The target is a bacterial HEAT repeat domain-containing protein, and the sequence used here may represent just one of its domains.

Target sequence: MISKTTLSMISLVGVLKHRDEDARLNAVAGLKNQRKLAMVARHDPSYAVREAAVMHLDNQKVVSYIALNDEDFHVRLAAVNRLTEQSMVAYIAQRDPDYHVRLAAVRRLEDQQVLAEIALYDAEWIVNNEAIARLNDRMALKAIRRKHISMLAHKAATERLRVLDELEDAARLEAQENNE

The starting design is a 70-residue minibinder with two helices: SRERLAELRRRLAELKAEVGASHAEWLRARNSPDGDAVDRFNRENEAEIDRLASKYLTLKLAEIDEAIAQ

This is the structural model for those sequences.
């Protein structure tokens, strides 16, 4: 049986911990110094504080390090959203153990071949679906329909092919109007 | 909130079972010696597939947003 005094001490520790975190979050929100932001992003014990610092980082070497190494998926996800190099985005999209991070990377990924691989092979349907929605390669989309990944992947690839047909038709009509 | 995340996950688990059953039927059509079976399944179940996909996507994106907010 936990005493009233022990319960009070447990509650107080929780309140003090949250107060310190909130203060650091507020401090990070106004922090402009990139070296200090990098130190916070790498080292703060709170993932929420590290995440907040990452959102303001410019240094791509530090952002890439955090995207690859932080233990918390929220922080890695924030870092992915700050990446500028497509090669690093592609690497994360294929390799991060957490599907939230892979999904964020896929949303930023431009490489059509990597998108096609993710569309076929990612274990999470939501990630496959996003990759399919970003494909422009008709042969890849047709292959996805035939490979029997799932009925949902088949539907997504069918819908994407329709969208591409509509875009192509619109472009052709626009070119025809300009020539007349 | 943690409570909202748990509710979203419960609703997703229920929907996942329903999606799984539909997918099992789809796989049987795919493995059929009838070369038209998949196309027929897709036509006959288009509305249900669309409903399941849309509902799952909506709930999954909400769950993802809530998990990220935690």
């Amino acid at each position: 049986m936990i005493s009233k005094t022990t319960l009070s001490m447990i509650s107080l520790v929780g309140v003090l911990k949250h107060r310190d975190e909130d203060a650091r979050l507020n401090a990070v929100a106004g922090l402009k110094n990139q070296r200090k932001l990098a130190m916070v992003a790498r080292h703060d014990p709170s993932y929420a504080v590290r995440e907040a610092a990452v959102m303001h980082l410019d240094n791509q070497k530090v952002v890439s390090y955090i995207a690859l190494n932080d233990e918390d998926f929220h922080v890695r996800l924030a870092a992915v959203n700050r990446l500028t190099e497509q090669s690093m985005v592609a690497y994360i999209a294929q390799r991060d153990p957490d599907y939230h991070v892979r999904l964020a990377a896929v949303r930023r990924l431009e490489d059509q071949q990597v998108l096609a691989e993710i569309a076929l092979y990612d274990a999470e349907w939501i990630v496959n679906n996003e990759a399919i929605a970003r494909l422009n390669d008709r042969m890849a989309l047709k292959a996805i329909r035939r490979k029997h990944i799932s009925m949902l992947a088949h539907k997504a690839a069918t819908e994407r092919l329709r969208v591409l047909d509509e875009l192509e038709d619109a472009a052709r009509l626009e070119a025809q109007e300009n020539n007349e | 909130s943690r409570e909202r995340l748990a509710e979203l996950r419960r609703r997703l688990a229920e929907l996942k079972a329903e999606v799984g059953a539909s997918h099992a039927e789809w796989l049987r059509a795919r493995n059929s010696p009838d070369g038209d079976a998949v196309d027929r399944f897709n036509r006959e179940n288009e509305a249900e597939i669309d409903r399941l996909a849309s509902k799952y996507l909506t709930l999954k994106l909400a769950e993802i947003d809530e998990a990220i907010a935690q």

The site runs across several target helices and a loop from His148 to Ser150. The binder's first helix lies against that loop and neighboring Met151, while its second passes the target's Lys155, Trp125, Ile126, Tyr99 and His74. Every structure and outcome here comes from computation, and none has been tested experimentally.

The first candidate carries V19I and I68V. Binder Val19 grazes the target's Met151 and Leu152, while Ile68 packs against target Leu77 and hydrogen-bonds through its backbone to His74. Here's my read on the pair: a predicted gain in affinity. Ile19 still only grazes its neighbors, and Val68 keeps Leu77 but drops the hydrogen bond, so the contacts don't explain the gain. Both mutations carry forward as the best design so far.

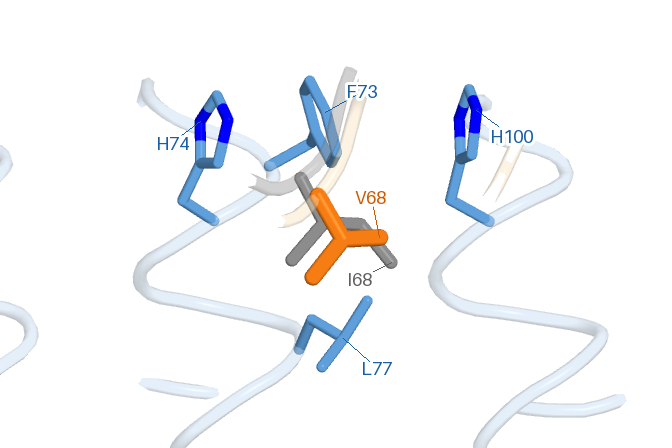
I68V near target Phe73, His74, Leu77 and His100, with the old side chain gray, the new one orange and target residues blue. Dashes in these pictures mark polar contacts in a single prediction; the text goes by what most predictions agree on, which may be fewer bonds.

Next come S22I, V68Y and Q70I. Binder Ser22 rests on target Met151, Val68 on Leu77, and the backbone of Gln70 bonds to Tyr47. My guess, from the predictions, is that these greatly weaken binding. Ile22 keeps Met151, and Tyr68 adds target Glu51 and His74, but Ile70 loses steady contact and several other interactions disappear. The bulky tyrosine may displace the helix end, though any of the three could be responsible.

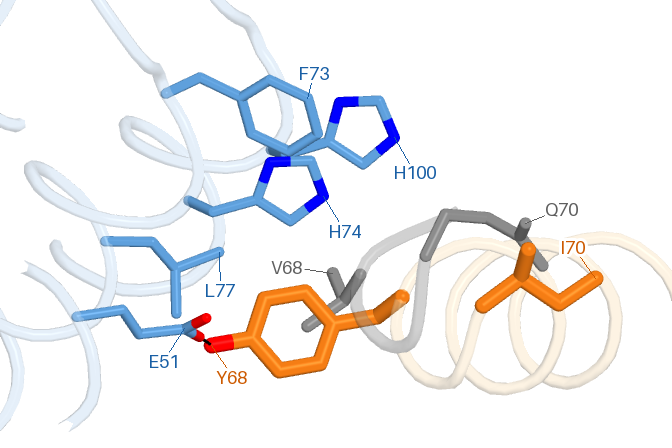
V68Y and Q70I with target Glu51, Phe73, His74, Leu77 and His100.

Another candidate combines L61A, A67G and V68E. Leu61 packs against the target's Ile126, Ala67 bonds through its backbone to His74, and Val68 touches Leu77. Set against the best design so far, its predicted binding is far inferior. Ala61 and Gly67 only brush the target, and Glu68 trades Leu77 for a backbone bond to His74. Lost hydrophobic packing and a helix-loosening glycine are plausible causes.

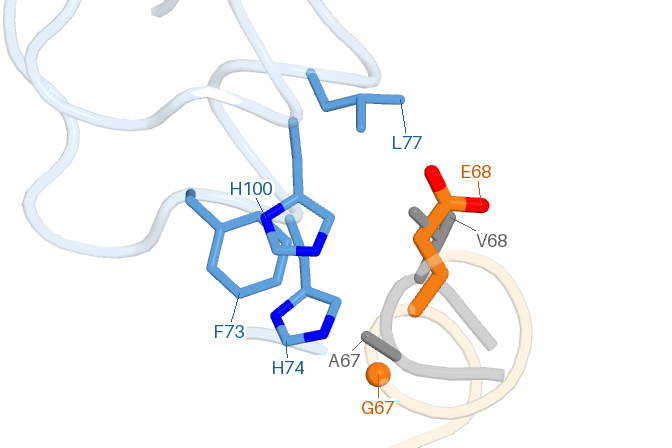
V68E and A67G with target Phe73, His74, Leu77 and His100.

Now consider R30D, I49V and D50E. Arg30 lies against target His148 and bonds to its backbone, Ile49 touches Met151 and Lys155, and Asp50 forms a salt bridge with Lys155. My read is a large predicted loss in affinity. No reliable binding arrangement emerges, so there are no new contacts to inspect. Aspartate cannot donate arginine's hydrogen bonds, which may matter, but the mutations can't be separated.

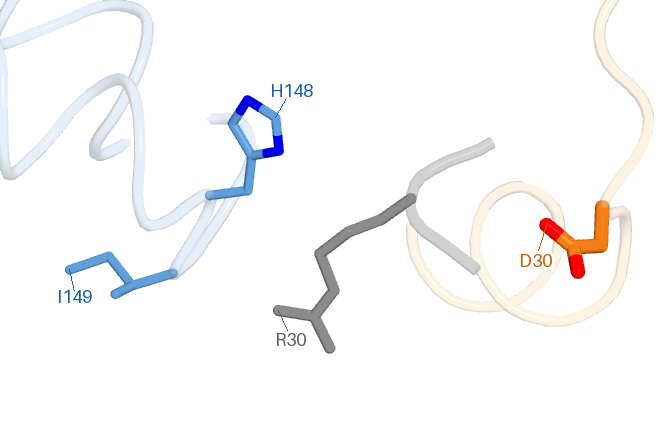
R30D overlaid on the earlier design's pose, beside target His148 and Ile149.

H23R changes a binder histidine that packs against target Ser150. I expect it to weaken binding. Arg23 merely grazes Ile149, and the binder's Arg30 and Val38 stop packing on target His148, although new contacts with His154 and Lys147 appear. Arginine is probably too long to settle against this stretch of loop.

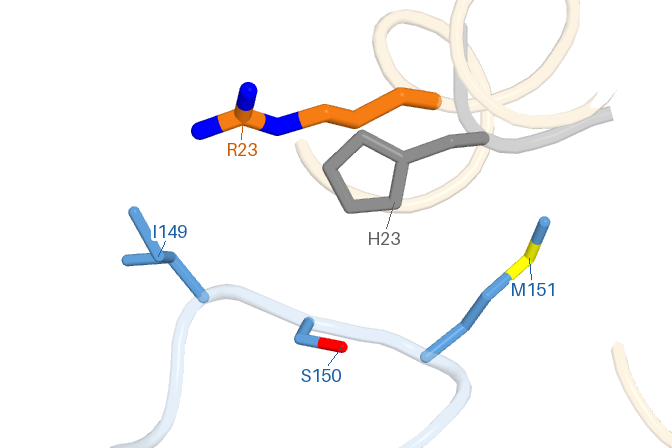
H23R with target Ile149, Ser150 and Met151.

S22N alters the neighboring serine, which sits against target Met151. Compared with the best design so far, its computed binding is inferior. Asn22 touches the same methionine, so the contacts offer no explanation. A larger polar group may be awkward beside that greasy side chain, and asparagine is also a poor helix former.

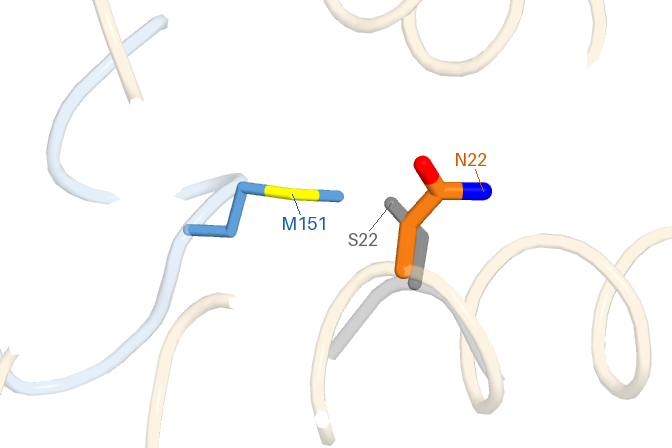
S22N beside target Met151.

The next candidate has D50S, L61F and I64K. Asp50 pairs with target Lys155, Leu61 touches Ile126, and Ile64 nestles among Tyr99, His100, Leu103 and Ile126. Here the prediction is a large loss in affinity. Ser50 hardly reaches Lys155, Phe61 keeps Ile126, and Lys64 lands near the target's positively charged Arg107. Binder Lys60 also gives up its bond to Tyr99 and pairs with Glu124. My main suspect is the charge at 64, in a mostly hydrophobic patch beside a like charge.

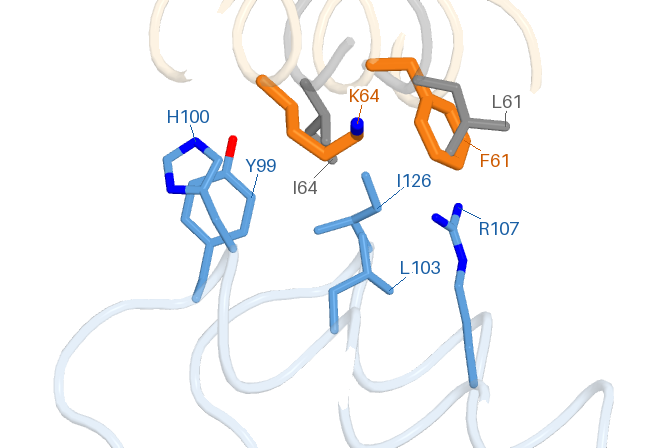
I64K and L61F with target Tyr99, His100, Leu103, Arg107 and Ile126.

D50Y, K60W and Q70L arrive together. Asp50 holds target Lys155, Lys60 bonds to Tyr99 while lying across it and Ile126, and Gln70's backbone bonds to Tyr47. I expect much weaker binding. The complex cannot be modelled with confidence. Two bulky rings replacing charged side chains may simply not fit, but no single mutation can be blamed.

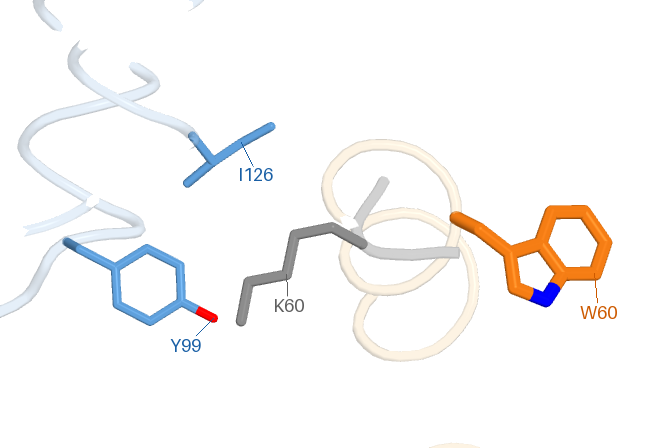
K60W overlaid on the earlier design's pose, beside target Tyr99 and Ile126.

Take W26T with Q70W. Trp26 spreads over the target from His148 to Met151, and Gln70 makes its backbone bond to Tyr47. Against the best design so far, predicted binding is far inferior. Again the binder finds no dependable position. Threonine is probably too small to cover the loop as an aromatic ring does, although Trp70 may contribute too.

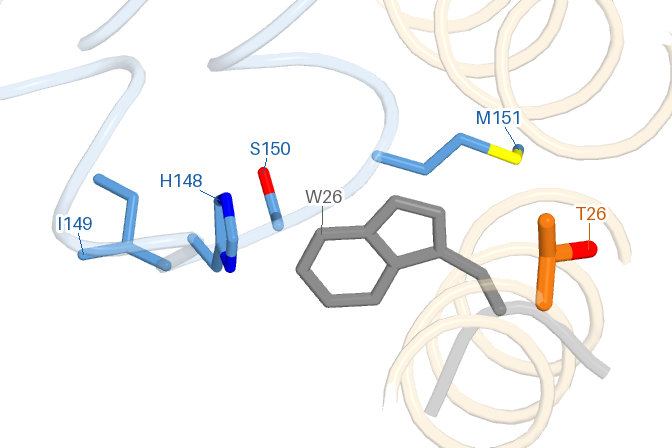
W26T overlaid on the earlier design's pose, with target His148, Ile149, Ser150 and Met151.

Then come E7S, R30K and D50S. Glu7 has no lasting target contact, Arg30 engages target His148 and its backbone, and Asp50 pairs with Lys155. My read of the prediction is no real difference in affinity. Ser7 stays off the target, Lys30 reproduces arginine's contacts, and Ser50 only skims Lys155. This suggests that another long hydrogen-bond donor can serve at 30 and that the salt bridge is dispensable here. None of these mutations is kept.

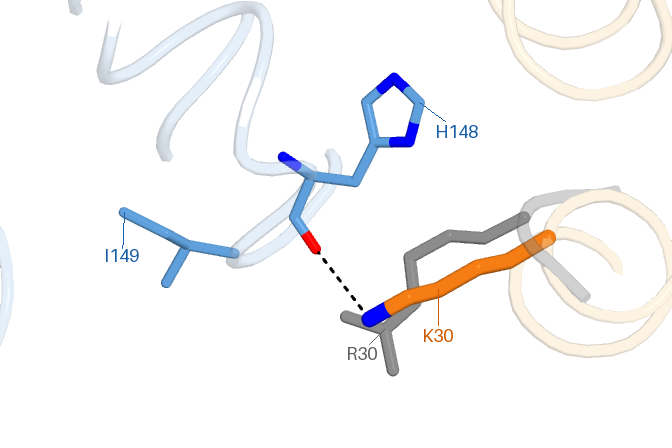
R30K with target His148 and Ile149.

H23Q returns to the histidine resting on target Ser150. My guess, going by the modelling, is that it strengthens binding. Gln23 keeps Ser150 and hydrogen-bonds to the backbone of Ile149 and Met151. Around it, binder Trp26 gains target His154, Leu27 gains Ile149 and Arg30 bonds to Arg146's backbone, while packing on His148 fades. Glutamine's amide both donates and accepts hydrogen bonds, and it seems to have the reach for this backbone where arginine overshoots. H23Q joins the best design so far.

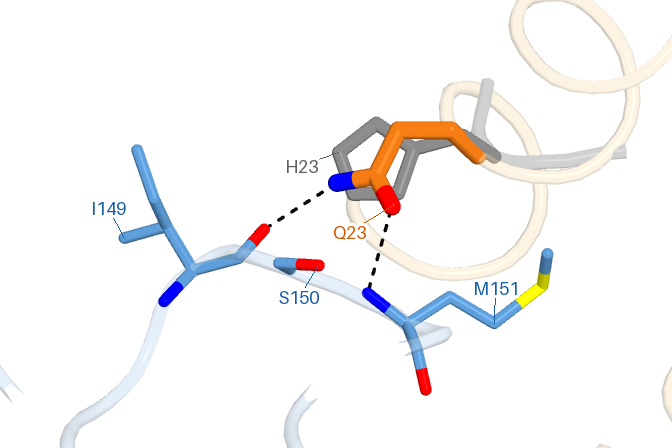
H23Q with target Ile149, Ser150 and Met151.

The following candidate combines W26F, D50S and L59I. Trp26 now covers target Ile149, Ser150, Met151 and His154, Asp50 pairs with Lys155, and Leu59 makes no steady contact. Next to the best design so far, its computed binding is inferior. Phe26 exchanges Ile149 for His148, Ser50 hydrogen-bonds to Lys155, and Ile59 stays clear. Binder Phe41 gains Met151, but Asp39 loses its salt bridge to target Arg145 and Val38 loses His154. The fit around the loop may have shifted unfavorably.

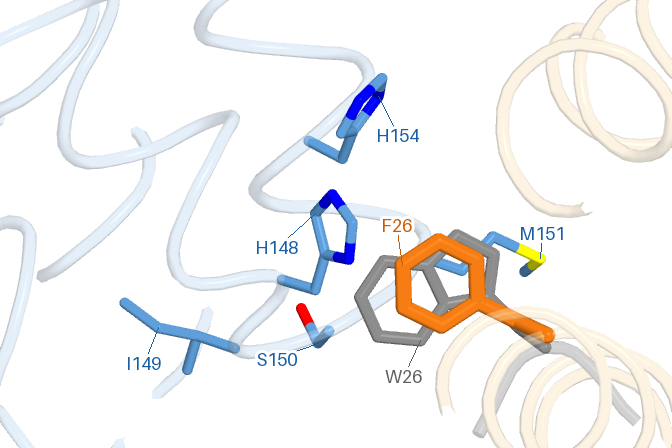
W26F, from the candidate with D50S and L59I, beside target His148 to Met151 and His154.

W26F is also tried alone, replacing the same tryptophan over the target's loop and His154. My read is a predicted loss in affinity. Phe26 picks up His148 but leaves Ile149 and His154. Binder Gln23 and Leu27 also let go of Ile149, and Arg30 releases Arg146. In this setting, the smaller ring apparently undoes much of the arrangement that came with glutamine.

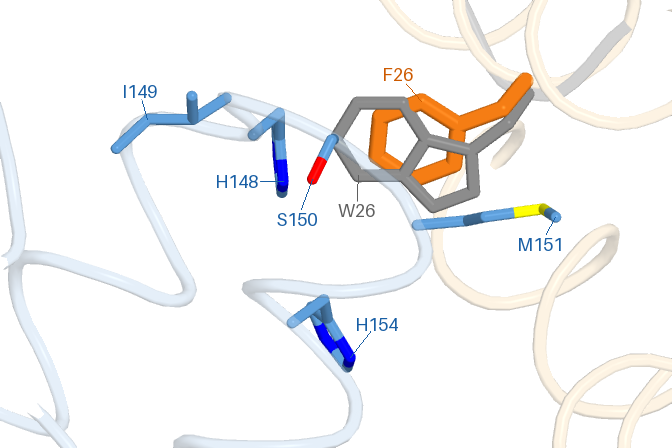
W26F with target His148 to Met151 and His154.

Another candidate pairs W26F with S54A. Trp26 has the contacts just described, and Ser54 has no steady ones. I expect the pair to weaken binding. Ala54 stays off the target, and the contacts change just as with W26F alone, so the alanine appears to offer no rescue.

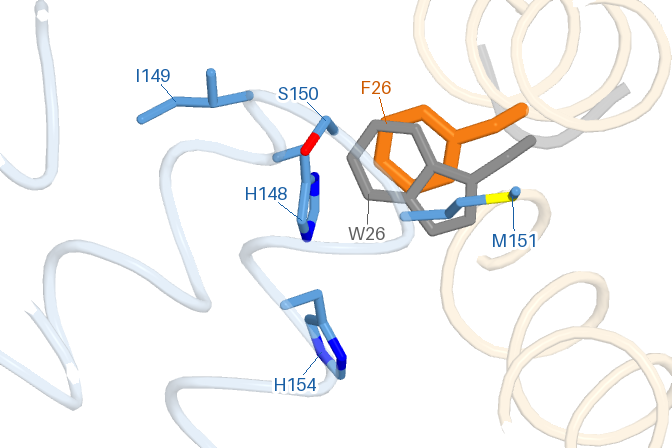
W26F, from the candidate with S54A, beside target His148 to Met151 and His154.

Now W26F comes with A6R and N42A. Ala6 has no steady target contact, Trp26 covers the loop, and Asn42 brushes target His154. Set against the best design so far, this candidate's predicted binding is superior. Phe26 retains all of tryptophan's partners, including Ile149. Binder Phe41 gains Met151 and Arg30 trades Lys147's backbone for Arg145's, while Ile19 loses its packing on Leu152. Arg6 stays off the target and Ala42 still only brushes His154. Since W26F alone fares worse, one or both companions must matter, perhaps by steadying the helices or letting the ring seat differently. All three carry forward.

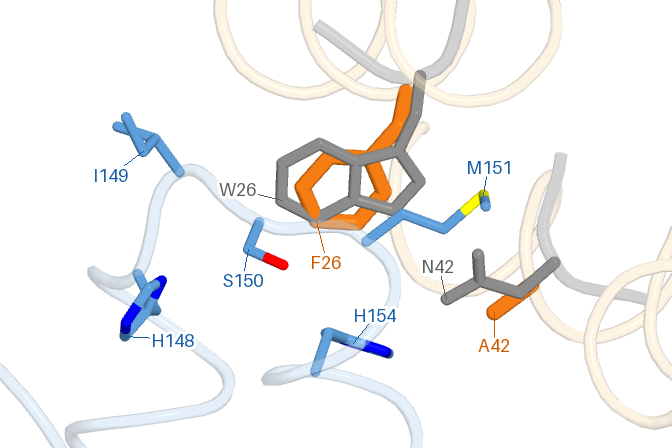
W26F and N42A with target His148 to Met151 and His154.

This is the best design overall. It carries A6R, V19I, H23Q, W26F, N42A and I68V, and is predicted to bind far better than the start, with a confidently modelled interface.

Final sequence: SRERLRELRRRLAELKAEIGASQAEFLRARNSPDGDAVDRFARENEAEIDRLASKYLTLKLAEIDEAVAQ

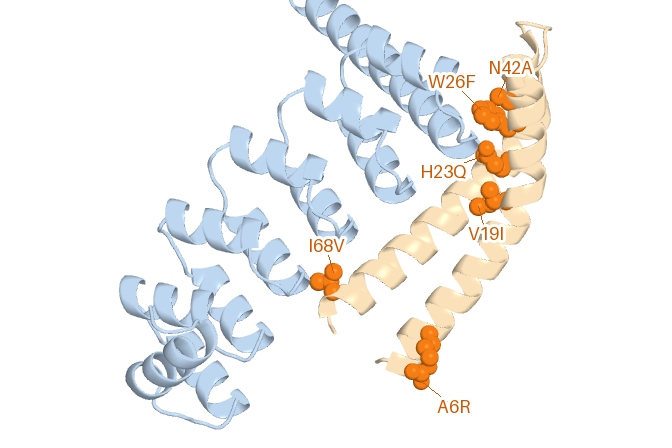
The final complex, with the target pale blue, the binder pale orange and side chains that differ from the start as orange spheres.

So what does this target want? The predictions favor a binder that grips the backbone from target Arg145 to Met151, with glutamine at binder position 23 and a long donor, arginine or possibly lysine, at 30. They favor an aromatic ring at 26 over target Ile149, Met151 and His154: tryptophan, or phenylalanine when accompanied by A6R and N42A. Serine is preferred to asparagine at 22.

Along the second helix, the favored designs keep Ile49 against target Met151 and Lys155, Tyr56 and Leu57 on Trp125, and Lys60 and Glu63 bonded to Tyr99, though none of these is tested in isolation. They have hydrophobic side chains at 61 and 64 and a compact one at 68, while the salt bridge from 50 looks negotiable. Avoid arginine at 23 and, on the weaker evidence of combined mutations, a small residue at 26, an acid at 30, a bulky ring at 60, a positive charge at 64, glycine at 67, and tyrosine or glutamate at 68.